Researcher: The target is a bacterial mRNA interferase, with this sequence: MSRGIPARGDILELSLDPTRGHEIRGTRPVLVLSADAFNKASGLLLVAPITQGGAAARETGFSVTLMGSGTRTQGVVLCDQTRTIDARARTFKRVEKAPASLVEEALDAVRSILE

The starting minibinder is: MSRREELRRLVRRVLRRLREEFGEEDLGEEFEEEVIEAYEEYFGEDEGDPLLNLFFIARMLAEERRRS

Structure prediction before any mutation:
């Protein structure tokens, strides 16, 4: 089965198990943040998990809410919990594409972490 | 400042954050050069956002080292 490489801004469903500490476990939505050129060249994605409820503590300063963005996916993008995944080795489902303004907000959060 | 010196400055910013996760000993000066070399291979002289692009590559390489 042929699949295109996910693009920046795609919201995917995939497994992040196992994780460390208080990170989200099991199948979760994620937001693709890495550049399309990186994704295509490497076959990898840098993603941020999206928490959909009371599973996550609210102590990070680098979260971006999906509330009011118009997405079907609800929750908060955890921009300080990015991970690299192998898109060629993982089973995933493309759910929807996040609005550009939300993606830019998430990228700004990542930039802030790198100060 | 040369392009490579600019990239080193940006890589050091990225690695300051990643060392909190991966440890300082694994992400030293040799790793900085490895990140820059990989960045040039993946992007060449691309005009993208070098801070974020370096973060993507550095995280990839740091995760590879942990698995080795």
């Amino acid at each position: 089965m042929s699949r295109g490489i996910p693009a920046r801004g795609d919201i995917l469903e995939l497994s992040l198990d196992p994780t460390r500490g208080h990170e989200i476990r099991g199948t979760r939505p994620v937001l693709v943040l890495s550049a399309d050129a990186f994704n295509k060249a490497s076959g990898l994605l840098l993603v941020a998990p999206i928490t959909q409820g009371g599973a996550a503590a609210r102590e990070t300063g680098f979260s971006v809410t999906l509330m009011g963005s118009g997405t079907r996916t609800q929750g908060v993008v955890l921009c300080d919990q990015t991970r690299t995944i192998d898109a060629r080795a993982r089973t995933f489902k493309r759910v929807e594409k996040a609005p550009a303004s939300l993606v830019e907000e998430a990228l700004d959060a990542v930039r802030s972490i790198l100060e | 400042m040369s392009r490579r010196e600019e990239l080193r400055r940006l890589v050091r910013r990225v690695l300051r954050r990643l060392r909190e996760e991966f440890g300082e000993e694994d992400l030293g000066e040799e790793f900085e050069e490895e990140v820059i070399e990989a960045y040039e291979e993946y992007f060449g002289e691309d005009e993208g956002d070098p801070l974020l692009n370096l973060f993507f590559i550095a995280r990839m390489l740091a995760e590879e080292r942990r698995r080795s």

Modeller: All structures and binding effects here are computed, and confirming them would take experiments.

Researcher: With the starting binder as our template, what does swapping its Arg17 to Thr do?

Modeller: Predicted affinity decreases sharply. Arg17, in the binder's first helix, rests against the target's Ile113 and Leu114. With Thr, the calculation cannot place the binder reliably, so there are no new contacts to explain the loss.

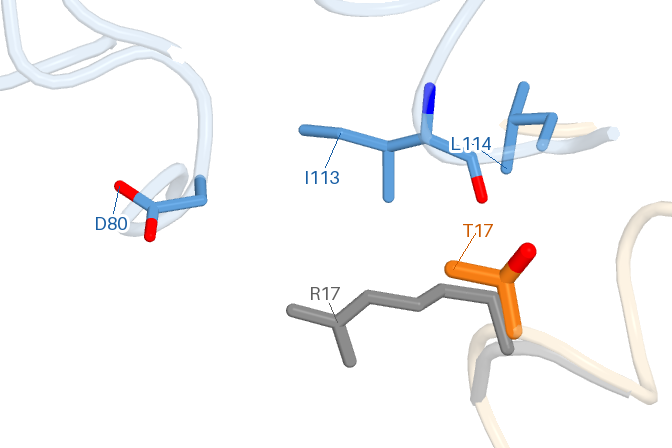
Binder Arg17 to Thr, with the old side chain in gray, the new one in orange, and target Asp80, Ile113 and Leu114 in blue. Here and below, any dashes link polar atoms that lie close in one sampled model; the text follows the consensus of the predictions, so the two can differ.

Researcher: What about Glu63 to Trp, in the binder's third helix?

Modeller: That design is strongly disfavored by the calculation. Glu63 lies against target Thr84 and hydrogen bonds to its side chain and backbone. Trp cannot accept hydrogen bonds as a carboxylate does, which may be why no dependable complex emerges.

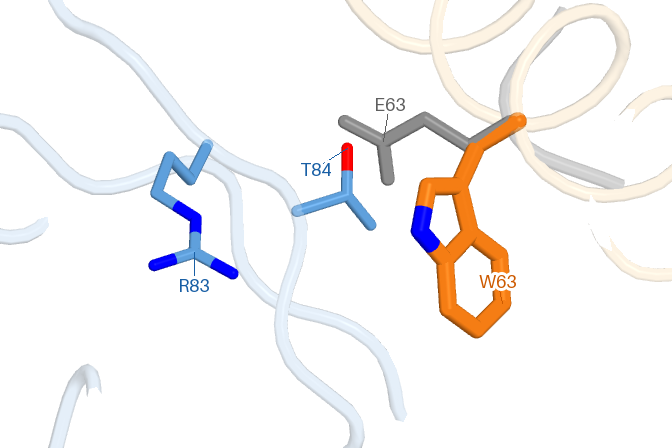
Binder Glu63 to Trp, beside target Arg83 and Thr84.

Researcher: And Phe55 to Asn, in the same helix?

Modeller: It is predicted to bind much more weakly. The Phe ring covers a hydrophobic patch formed by target Leu46, Val110 and Leu114. A small polar amide is probably a poor partner for that surface, and the binder's placement becomes uncertain.

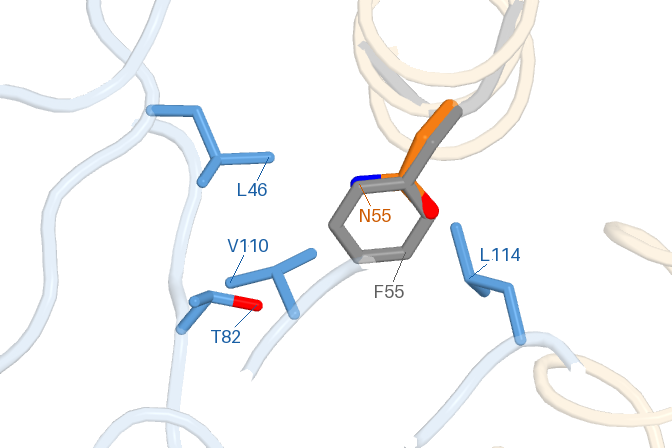
Binder Phe55 to Asn, with target Leu46, Thr82, Val110 and Leu114.

Researcher: How does binder Arg17 to Ser fare?

Modeller: Predicted affinity is about unchanged, and the template stays. Ser only grazes target Ile113 and Leu114, where Arg makes fuller contact. A long, charged side chain thus seems dispensable here, so its loss alone cannot explain the Thr result.

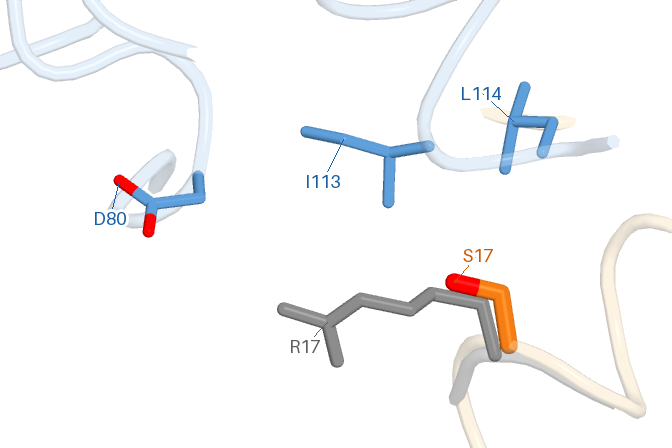
Binder Arg17 to Ser, near target Asp80, Ile113 and Leu114.

Researcher: What happens with Phe56 to Trp, in the binder's third helix?

Modeller: Predicted affinity decreases. Phe56 nestles among target Leu33, Ser34, Ala35, Phe38 and Leu46. The larger indole may not fit that space, although the modelled complex is too uncertain to show it.

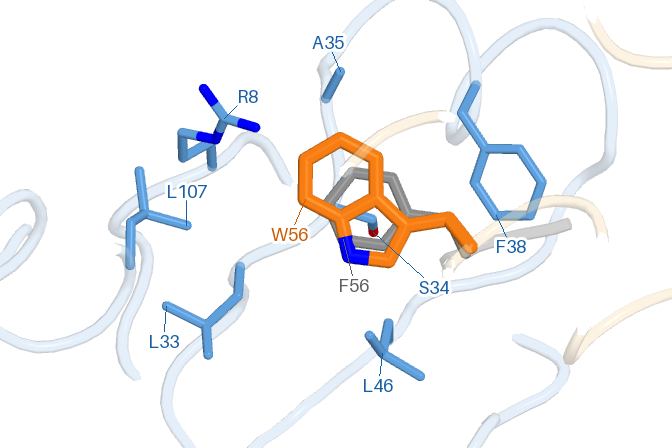
Binder Phe56 to Trp, among target Leu33, Ser34, Ala35, Phe38 and Leu46.

Researcher: And Leu52 to Phe, one turn earlier?

Modeller: The calculation strongly disfavors it. Leu52 fits against Leu107, Val110 and Arg111 on a target helix, while the Phe design has no trustworthy placement. Both side chains are hydrophobic, so size or shape is the likelier problem.

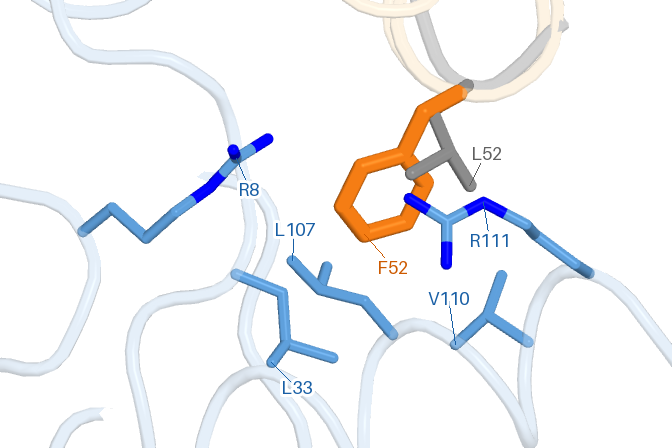
Binder Leu52 to Phe, with target Leu107, Val110 and Arg111.

Researcher: What does Glu21 to Arg do in the binder's first helix?

Modeller: Predicted affinity increases, and this design becomes the template. Glu21 has no consistent partner, whereas Arg reaches target Phe62 and Ile113, plausibly using its long hydrocarbon stem. Binder Arg17 also gains hydrogen bonds to the target backbone at Ile113 and Glu115, and binder Phe22 meets Ile113, so the benefit may be spread over this region.

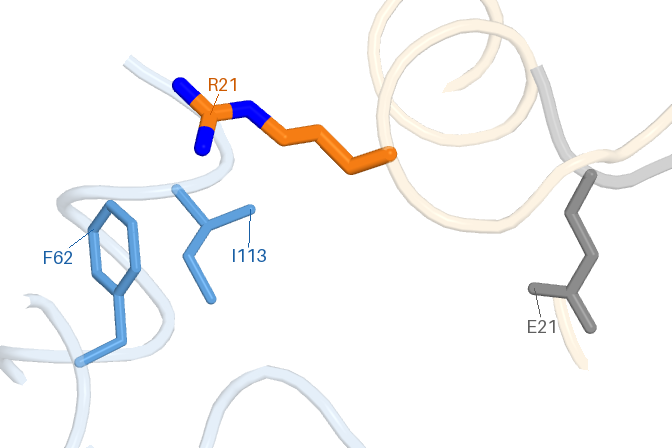
Binder Glu21 to Arg, beside target Phe62 and Ile113.

Researcher: On this template, how does binder Glu63 to Trp do?

Modeller: It is predicted to bind far more weakly. Glu63 still touches target Thr84 and hydrogen bonds to it. Trp leaves the binding arrangement unresolved, perhaps because that polar link is removed.

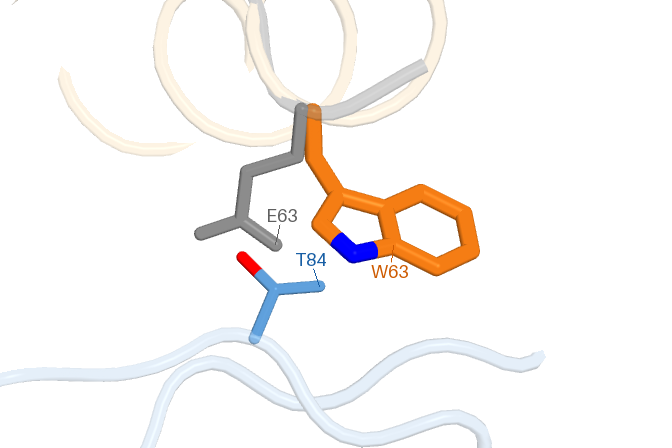
Binder Glu63 to Trp, next to target Thr84.

Researcher: And Glu63 to Phe at the same site?

Modeller: Predicted affinity decreases steeply. The Phe side chain cannot hydrogen bond to target Thr84, and no reliable complex appears. Since a smaller ring also fares badly, the particular bulk of Trp is unlikely to be the whole explanation.

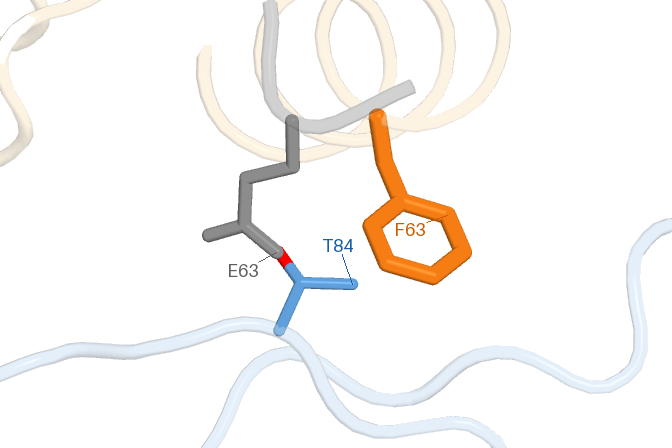
Binder Glu63 to Phe, next to target Thr84.

Researcher: What about Arg59 to Gln, in the binder's third helix?

Modeller: The calculation is roughly neutral, so Arg stays. Gln preserves the contact with target Leu46 and the hydrogen bonds to the side chain and backbone of target Thr82, and also leans against Thr82. Binder Arg21 gains a hydrogen bond to that backbone but leaves target Phe62 and Ile113, and binder Phe22 leaves Ile113 too. The gains and losses may cancel.

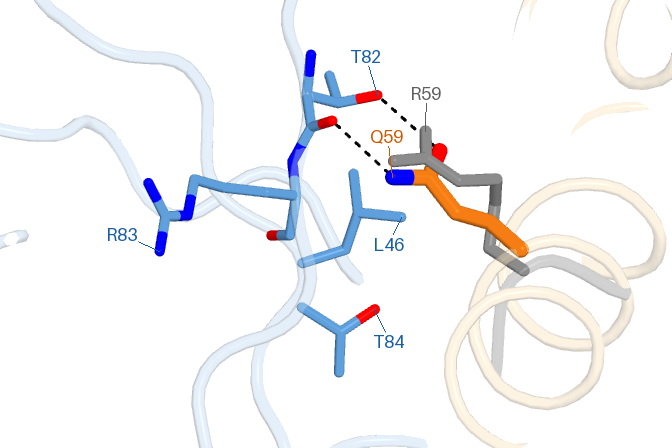
Binder Arg59 to Gln, with target Leu46, Thr82, Arg83 and Thr84.

Researcher: What does binder Arg17 to Thr give on the current template?

Modeller: It is predicted to bind more tightly and becomes the template. Thr keeps the contacts with target Ile113 and Leu114 and the hydrogen bond to the Ile113 backbone. The bond to target Glu115 goes, as does binder Phe22's contact with Ile113, so the contacts do not explain the gain. The only sequence difference from the earlier Thr design is binder Arg21, which may steady this region enough for a short side chain to serve.

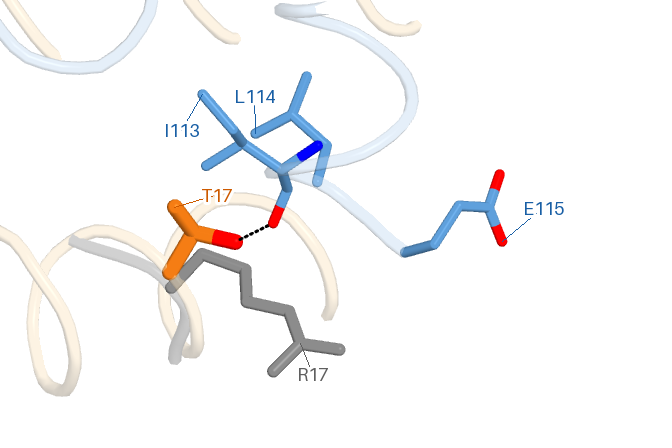
Binder Arg17 to Thr, near target Ile113, Leu114 and Glu115.

Researcher: With Thr17 in the binder, how does its Arg59 to Gln swap fare?

Modeller: It is disfavored by the calculation. Gln again holds target Leu46 and Thr82, but binder Phe55 loses target Leu46, and binder Phe56 loses target Ala35 and Phe38. New contacts from binder Phe22, Phe43 and Glu63 apparently fail to make up for that loosened hydrophobic center.

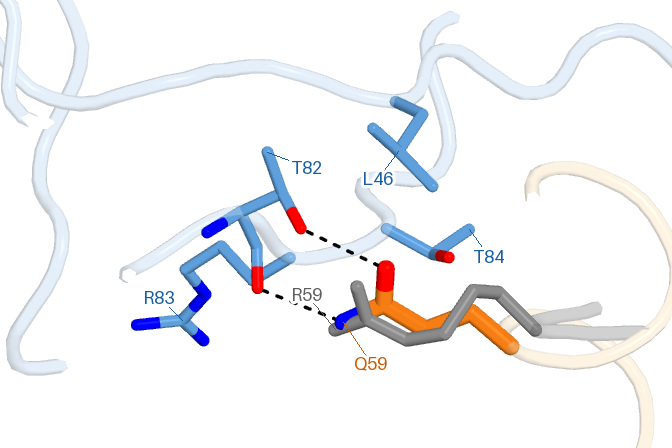
Binder Arg59 to Gln, beside target Leu46, Thr82, Arg83 and Thr84.

Researcher: And Tyr42 to Phe, in the binder's second helix?

Modeller: Predicted affinity hardly moves, and the template keeps Tyr. Either ring lies against target Phe38, Ala41 and Ser42, suggesting that the hydroxyl adds little.

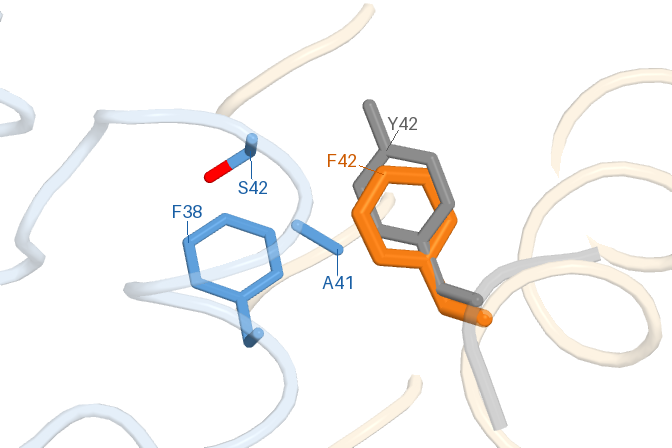
Binder Tyr42 to Phe, with target Phe38, Ala41 and Ser42.

Researcher: What does binder Glu63 to Trp do on this template?

Modeller: The calculation favors it, and it is carried forward. In the template with Thr17 and Arg21, Glu63 has no persistent hold on the target, so there is probably little left to lose. Trp spreads its broad ring over target Leu44, Thr84 and Asp86, although binder Phe43 loses target Ala37. The swap's value seems to depend on whether the Glu it replaces is engaged.

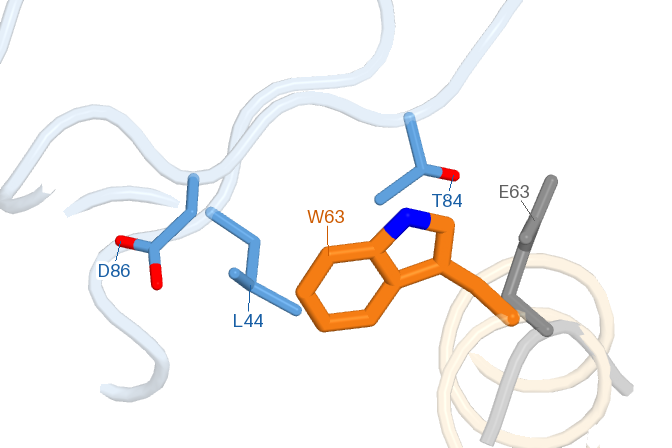
Binder Glu63 to Trp, with target Leu44, Thr84 and Asp86.

Researcher: With Trp63 in the binder, what about its Arg59 to Gln swap?

Modeller: Predicted affinity decreases greatly. Gln retains the links to target Leu46 and Thr82, yet binder Phe43 and Phe56 both lose target Phe38, and Phe56 also loses target Ala35. Binder Phe22 and Phe43 pick up target Gln81 and Ala35, respectively. Arg may help seat the aromatic residues in these later templates, though the contacts do not fully explain the size of the drop.

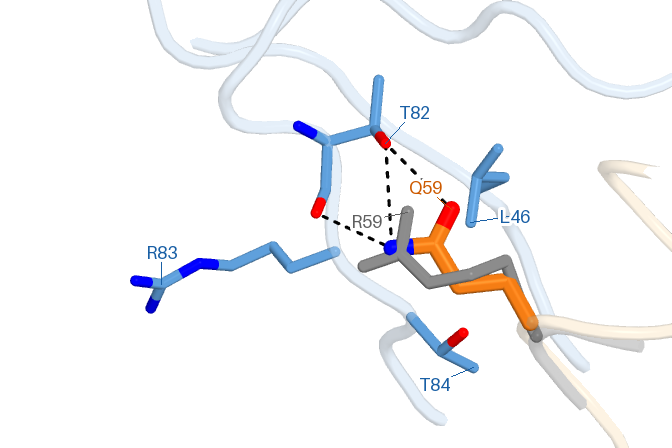
Binder Arg59 to Gln, near target Leu46, Thr82, Arg83 and Thr84.

Researcher: How does Arg13 to His do in the binder's first helix?

Modeller: The design is predicted to bind more weakly. Arg13 only brushes target Leu114 and Glu115, while His sits against Leu114 and hydrogen bonds to its backbone. Those added contacts leave the result unexplained, though losing a positive charge near Glu115 might contribute.

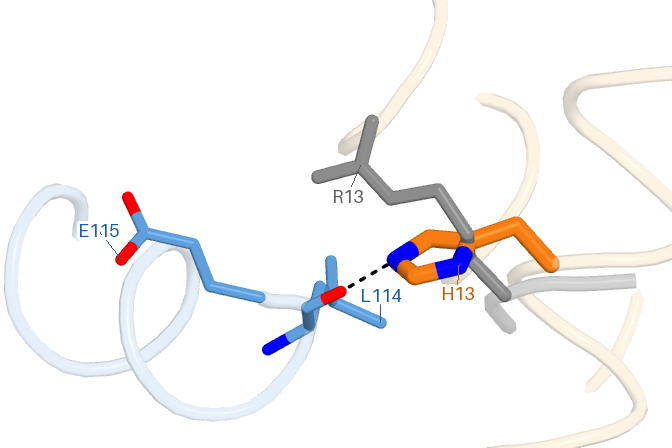
Binder Arg13 to His, beside target Leu114 and Glu115.

Researcher: And Phe22 to Asn, in the loop after that helix?

Modeller: It is heavily disfavored by the calculation. Phe22 rests on target Asp80 in this template, and Asn finds no lasting partner. Binder Arg21 gains a salt bridge to Asp80 but leaves target Phe62, binder Thr17 loses its hydrogen bond to target Ile113, and binder Phe56 loses target Ala35. The ring may therefore help position other interface residues.

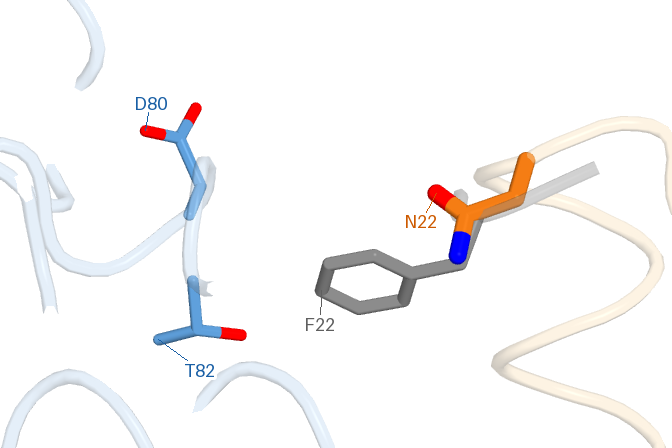
Binder Phe22 to Asn, near target Asp80 and Thr82.

Researcher: What about binder Arg21 to His?

Modeller: Predicted affinity is much the same, so Arg remains. His keeps target Ile113 but not Phe62, while binder Phe43 gains target Ala35 and Ala37. Since His is mostly neutral, a full positive charge seems unnecessary here.

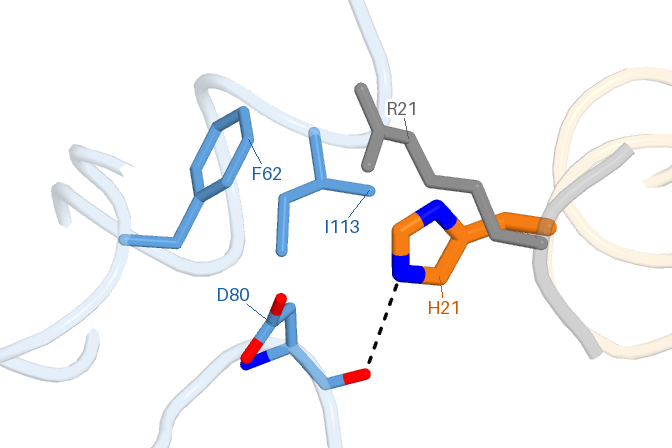
Binder Arg21 to His, with target Phe62, Asp80 and Ile113.

Researcher: Which design is best overall?

Modeller: The one combining Glu21 to Arg, Arg17 to Thr and Glu63 to Trp. It is predicted to bind far more tightly than the starting binder, with a confidently modelled interface.

Its sequence is: MSRREELRRLVRRVLRTLRERFGEEDLGEEFEEEVIEAYEEYFGEDEGDPLLNLFFIARMLAWERRRS

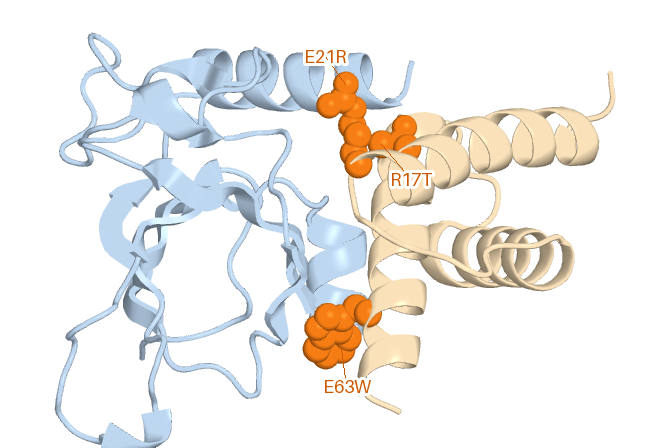
The whole final complex, with the target pale blue, the binder pale orange, and side chains that differ from the start as orange spheres.

Researcher: What does this target want from a binder?

Modeller: The predictions favor a closely fitted hydrophobic face on the binder's third helix. Binder Leu52 meets target Leu107, Val110 and Arg111, binder Phe55 covers target Leu46, Val110 and Leu114, and binder Phe56 sits by target Leu33, Phe38 and Leu46. On the second helix, binder position 42 takes either Tyr or Phe against target Phe38. Binder Phe43, Leu51, Ile57 and Met60 extend the hydrophobic surface, and binder Asp49 forms a salt bridge with target Arg111, though no swap tests these.

Around that center, the calculation favors binder Thr17 bonding to the backbone of target Ile113, Arg or His at binder position 21 reaching the same residue, and the binder's Phe22 ring on target Asp80. It also prefers binder Arg59 at target Thr82, and binder Trp63 across target Leu44, Thr84 and Asp86.

In the binder, the predictions argue against enlarging Leu52 or Phe56, replacing Phe22 or Phe55 with a small polar residue, putting His at 13, or putting Gln at 59 in the later templates. Context matters as well: Thr17 is favored only once Arg21 is present, and Trp63 only once both are, so a swap disfavored on one template can be worth revisiting on another.